Researcher: The target is a response regulatory domain-containing protein from Burkholderiaceae: MPRLEKQLQDQRVMVVEDDYLVALALSSLLEEAGASVVGPISRAQEAVTLIEEGKEHIDAAILDVDLNGEKSYAVADALASRRIRFVFATGYGADAVAQPYRHYPRCQKPFDHQALFRALMAQGN

The starting nanobody is: QLQLVESGGGLVQAGGSMRLSCAASRNVRYFYMGWHRQAPGKQRELVAKIAGDSTDYADSVKGRFTISRDNTKNTVYLQMNSLKVEDTAVYYCAASIYAGGWDYWGQGTQVTVSS

Backbone model:
């Protein structure tokens, strides 16, 4: 059992993930670490809209590279333009990240909790 | 919902081999998959786990057991060689999206190793 001290206390973390079970498990993990979840959101356009409306405070995001066969780069651009830190969640074997986006933190699924938390907090702690 | 069903257990003589299978009801390529066992009167213990291309084994089975997966069949395997009487247990397949915890469990399959 992982020991989840409140490493993300009071953080609002957006989750953008198209696999429902993965999204629910991430949400539970984040809440156990003290965070509030924005979403989870399964579609890129819905995530972009929420970010651009600016009505939700977002401290950080976990962003799947592939959302139902569509790359999530528009979401990454929206997050970056508002200086919201995020980590890409990459799938196994097929999740190439395009050159302009390779400088963002990445975690491979399935997750190591501590690696994920370190990546989420690496910028703007 | 993820359902896991084990098969392949039974009776085997010490020194023999056996392969267990775990059929998943959906794609599990992004999950940690593991085999646990529970001998009578003992605590359940992790035997082997696989995540991506990474595998890990309990010391008591290293070199004798191999975990593998076939994602086209949503199936995880445990190949057990050089079996010992102390390997007698109910073997359980388990899955999770994160390290250190197991959220989904099969019902188990009995492995009995006779001397």

Where is the site?

Modeller: It spans the target's helical residues Y20, L21, V22, A25, L26, L29, H113 and L116, and its loop residues D19, G91, Y92 and K109 through D112. Numbering is sequential along each chain, without an antibody scheme. All structures and binding effects are computed, not measured.

Researcher: With the starting nanobody as the parent sequence, what does Y98E+G100D do?

Modeller: It is predicted to diminish binding. CDR3 trades an aromatic ring and a flexible glycine for acids, but neither design has a reliable placement on the target, so contacts cannot explain the loss.

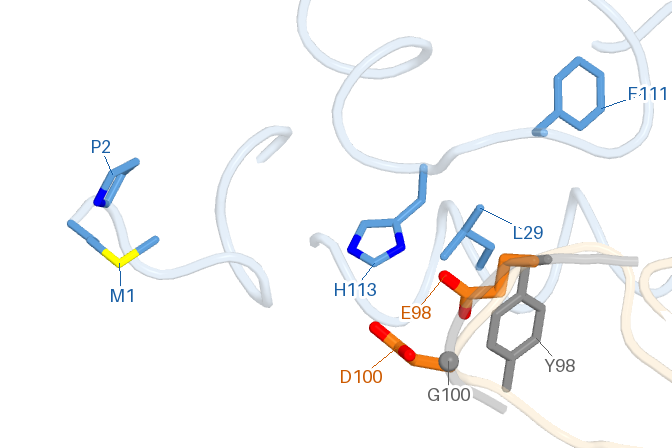
Y98E+G100D with target L29, F111 and H113, showing old side chains in gray, new ones in orange and target residues in blue. Only one of the repeated predictions is pictured each time, with dashes for its possible hydrogen bonds; some don't hold up in repeat predictions, and the text doesn't count them.

Researcher: What about A51E+I97V?

Modeller: The predicted effect is negative. CDR2 gains a charge and a CDR3 side chain shortens, and this trial cannot separate their effects.

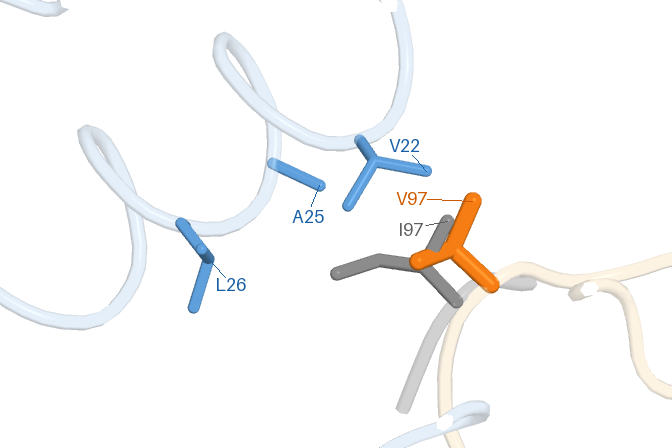
I97V with target V22, A25 and L26.

Researcher: And I97R+Y104G?

Modeller: That variant is expected to be a weaker binder. CDR3 gains a long, positive side chain and loses a ring, with the binding geometry still uncertain.

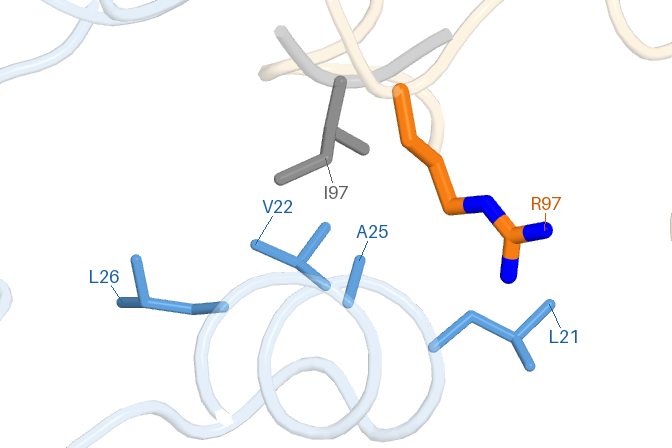
I97R with target L21, V22, A25 and L26.

Researcher: How does D53V fare?

Modeller: It gives a predicted loss. A CDR2 acid becomes branched and hydrophobic, but no dependable structure shows why that hurts.

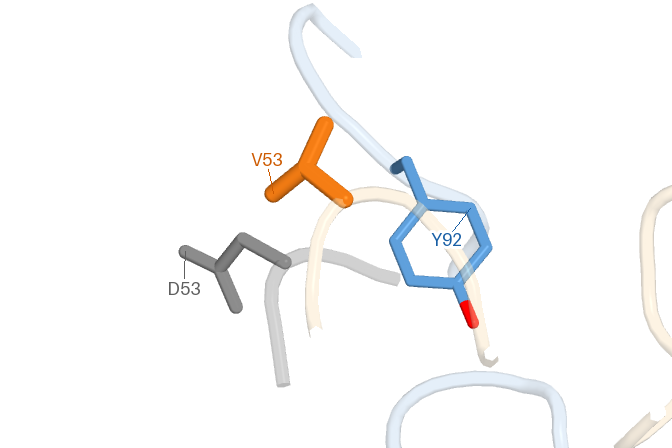
D53V with target Y92.

Researcher: What does A51F do?

Modeller: It is predicted to diminish binding. Both variants that enlarge this CDR2 alanine lose ground, so space may be limited, though that is only an inference.

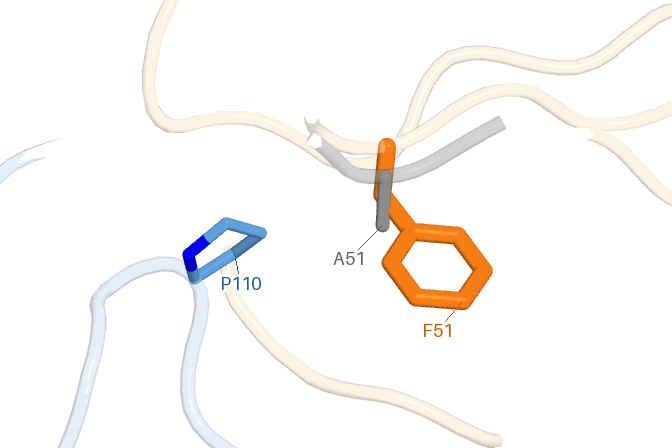
A51F with target P110.

Researcher: And D53E?

Modeller: The predicted effect is neutral. This CDR2 replacement keeps the charge and adds a methylene, and it is not carried forward.

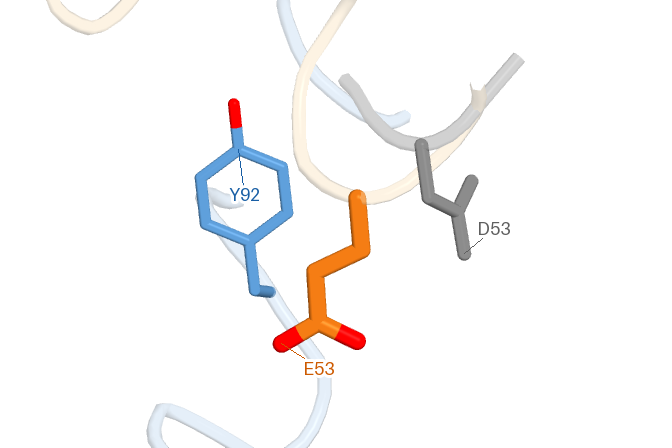
D53E with target Y92.

Researcher: What about Y30M, in CDR1?

Modeller: Predicted binding is about the same. A flexible hydrophobic chain in place of the ring leaves the nanobody's placement unresolved.

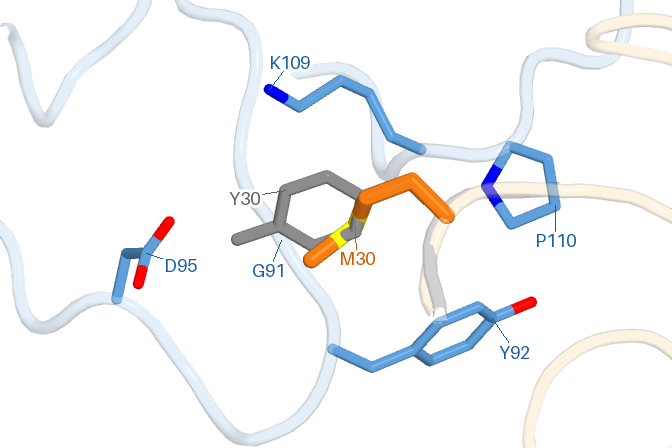
Y30M with target G91, Y92 and K109.

Researcher: How does G52I compare?

Modeller: It is expected to be a weaker binder. Isoleucine adds bulk and restricts the backbone, which CDR2 may tolerate poorly, but there are no trustworthy contacts to check.

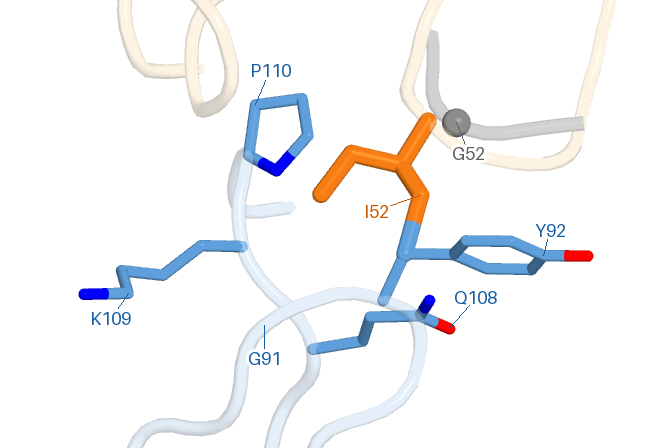
G52I with target Y92, K109 and P110.

Researcher: And Y32N+I97T?

Modeller: The predicted effect is negative. Smaller, polar side chains enter CDR1 and CDR3, but the complex is too uncertain to blame either. The starting nanobody remains the parent sequence.

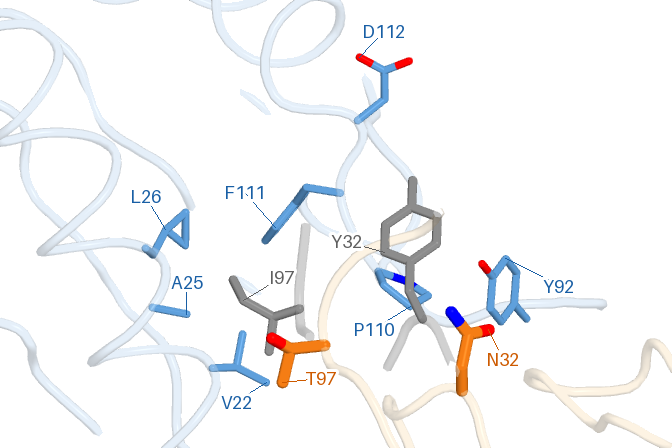
Y32N+I97T with target V22, A25, P110 and F111.

Researcher: What does Y30D do?

Modeller: It brings a large predicted gain and joins the parent sequence. The nanobody now has a well-defined placement, in which D30 of CDR1 rests against target K109, forms a salt bridge with it and hydrogen-bonds to the backbone of target Y92. Since methionine made no difference here, the negative charge probably matters more than removing tyrosine.

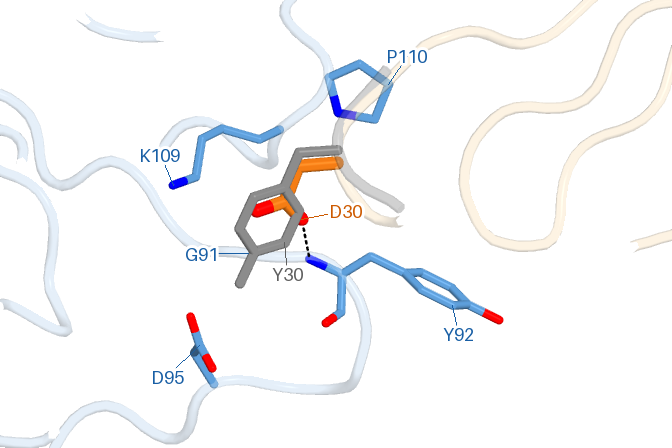
Y30D with target G91, Y92 and K109.

Researcher: On that parent sequence, what about R29H?

Modeller: Predicted binding is essentially unchanged, so arginine stays. It lies against target Y92, which histidine only grazes, suggesting that this CDR1 contact contributes little.

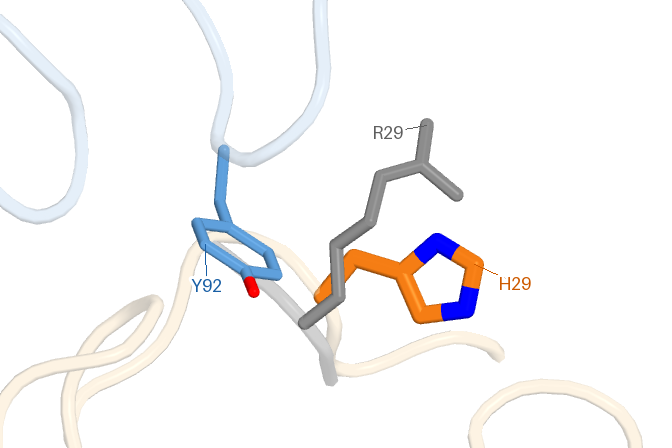
R29H with target Y92.

Researcher: And Y32R?

Modeller: It is predicted to diminish binding. The CDR1 tyrosine sits against target P110 and F111 and hydrogen-bonds to the F111 backbone, whereas arginine scarcely reaches P110. Binder R29 loses its packing with target Y92, and binder D30 and D53 lose their hydrogen bonds to it. D30 also ends up near the target's acidic E17, D19 and D64, where repulsion is likely. The ring may help hold the interface in register.

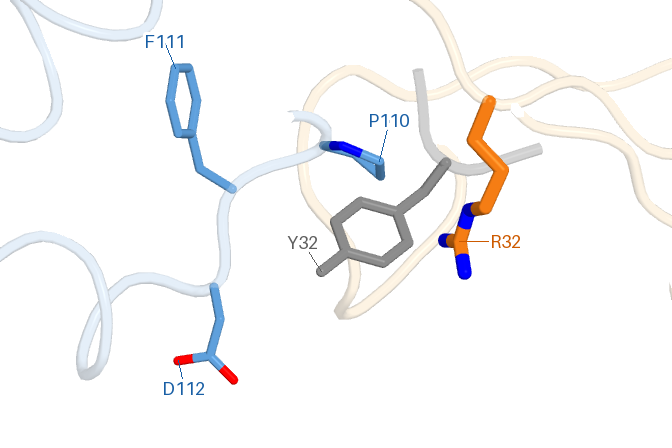
Y32R with target P110, F111 and D112.

Researcher: How does R26Y+Y98P fare?

Modeller: It is expected to be a much weaker binder, with no reliable placement. In the parent sequence, CDR1's R26 forms a salt bridge with target D19 and leans on L21, while CDR3's Y98 meets target A25, F111 and H113. Losing the charge pair, losing the ring or constraining the loop with proline could each contribute.

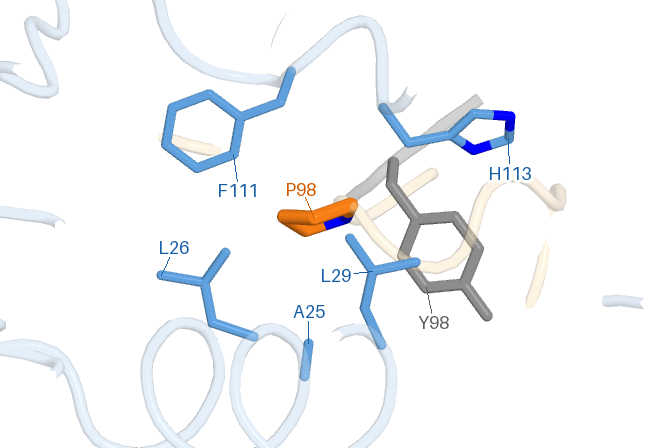
Y98P with target A25, F111 and H113.

Researcher: What about Y32N+Y104L?

Modeller: The predicted loss is large, and the binding geometry becomes uncertain. Binder Y104, in CDR3, only brushes target L21, whereas Y32 supplies packing and a hydrogen bond at target P110 and F111. That makes Y32N the likelier cause, although the trial does not isolate it.

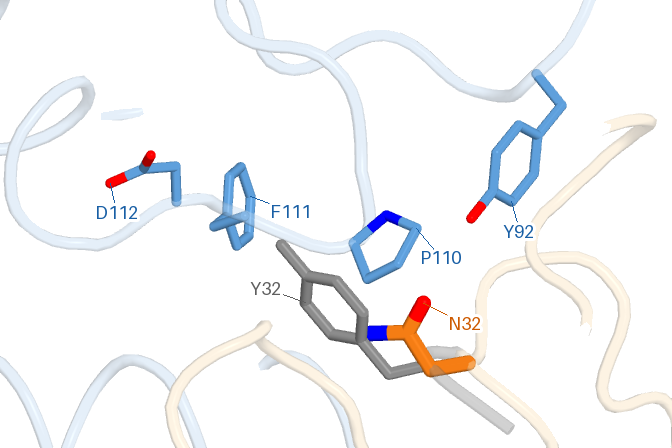
Y32N with target Y92, P110 and F111.

Researcher: And A99L?

Modeller: The predicted effect is neutral, so alanine stays. Either CDR3 residue makes a backbone-to-backbone hydrogen bond with target F111. Leucine adds contact with target D112, but a hydrophobic group probably gains little against an acid.

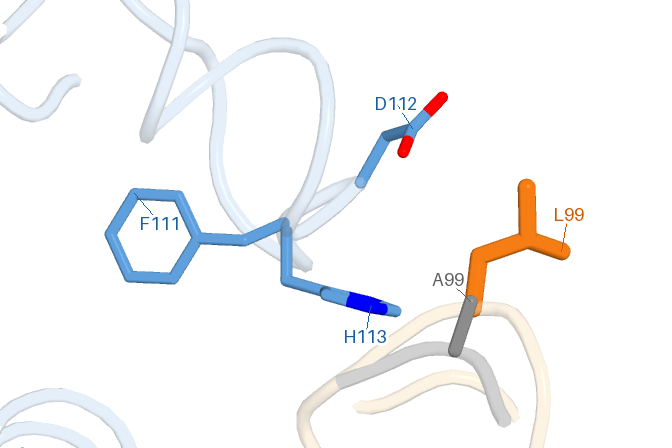
A99L with target F111, D112 and H113.

Researcher: What does I97V do alone?

Modeller: It is predicted to boost binding and enters the parent sequence. Valine keeps this CDR3 position's packing against target V22 and A25 and its backbone hydrogen bond with F111. Contact with target L21 goes, as does binder D53's hydrogen bond to target Y92, so the contacts do not explain the gain. The smaller side chain may simply fit the helix more comfortably. The earlier loss with valine involved A51E and a parent sequence lacking D30.

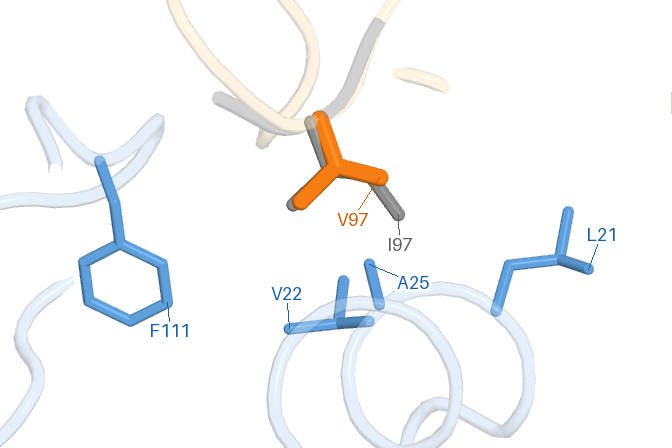
I97V with target L21, V22, A25 and F111.

Researcher: How about F31Y+V97Y?

Modeller: The predicted effect is strongly negative, and the nanobody no longer docks convincingly. In the parent sequence, CDR1's F31 lies against target L21, and binder V97 against target V22 and A25. Tyrosine may be too bulky at 97, though the added hydroxyl at 31 could also be costly.

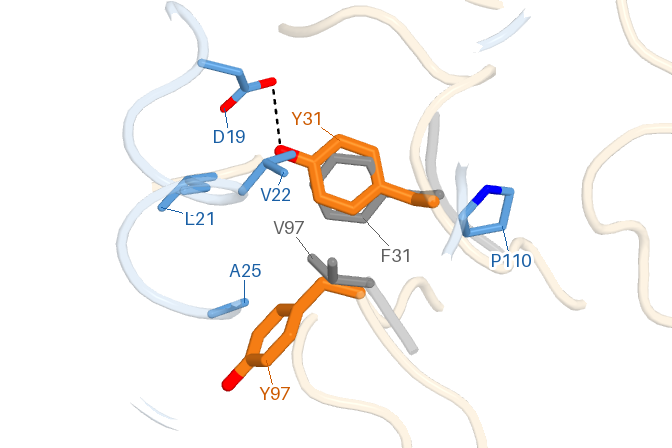
F31Y+V97Y with target L21, V22 and A25.

Researcher: And D53I+A99W?

Modeller: That is expected to be a weaker binder. CDR2's I53 packs against target Y92, which aspartate only skims. Binder W99 keeps the backbone bond with target F111 and adds one from its backbone to H113. However, binder V97 loses its backbone bond with target F111, and binder Y98 loses its hydrogen bonds to the backbone of target A25 and L26. Tryptophan may displace CDR3, but the replacements are not separated.

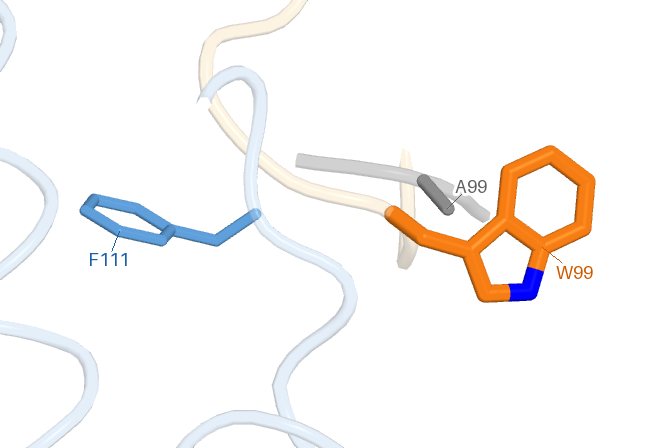
A99W with target F111.

Researcher: What does D53G+Y98F do?

Modeller: The predicted effect is positive, and both replacements are kept. Lacking the hydroxyl, binder F98 gives up the hydrogen bonds to target A25 and L26, but still packs against them, L29 and F111, and adds H113. Binder G53, like aspartate, hardly touches target Y92, and binder V97 loses its backbone bond with target F111. A plain ring may suit this largely hydrophobic patch better, although glycine's flexibility in CDR2 could also account for the gain.

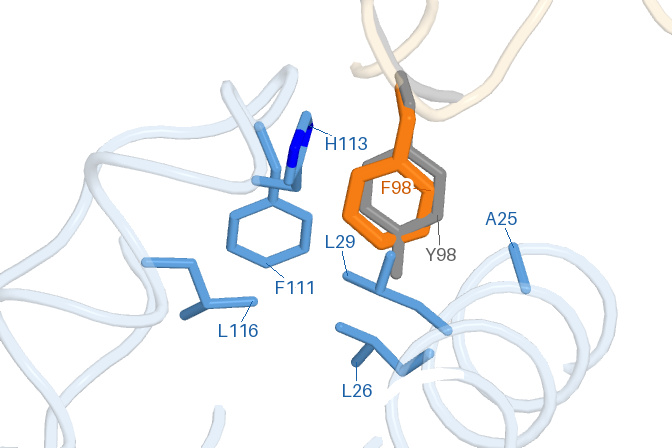
Y98F with target A25, L26, L29, F111 and H113.

Researcher: Which design is best overall?

Modeller: The one carrying Y30D+D53G+I97V+Y98F, which has a confidently modelled interface and is expected to be a much stronger binder than the start: QLQLVESGGGLVQAGGSMRLSCAASRNVRDFYMGWHRQAPGKQRELVAKIAGGSTDYADSVKGRFTISRDNTKNTVYLQMNSLKVEDTAVYYCAASVFAGGWDYWGQGTQVTVSS

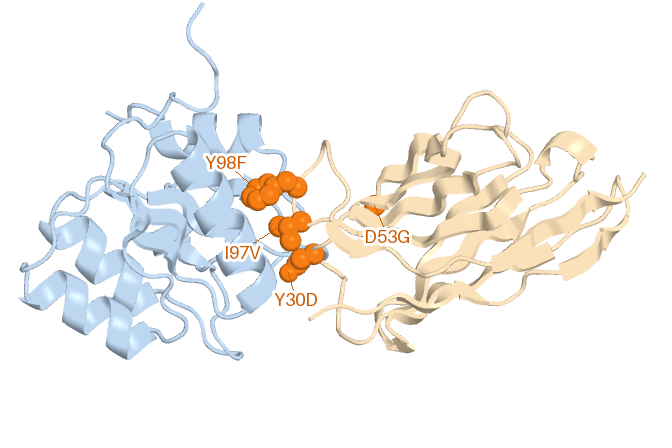
The whole final complex, with the target pale blue, the binder pale orange and side chains that differ from the start as orange spheres.

Researcher: What does this target want from a binder?

Modeller: The predictions favor complementary charges beside a hydrophobic patch. In CDR1, that means an acid at 30 for target K109, the clearest single gain, and arginine at 26 for target D19. Aromatic rings at binder 31 and 32 cover target L21 and the P110 and F111 loop, respectively, with Y32 also bonding to that loop's backbone.

In CDR3, they favor a compact hydrophobic residue at 97 against target V22 and A25, and phenylalanine at 98, seen only together with G53, among target A25, L26, L29, F111 and H113. Binder position 99 holds target F111 through its backbone, so alanine suffices.

They disfavor replacing the ring at binder 32 with arginine and, at least in the starting nanobody, adding bulk at 51 or 52. Large or polar residues at 97, and glutamate or proline at 98, also look best avoided, though that evidence comes only from paired replacements.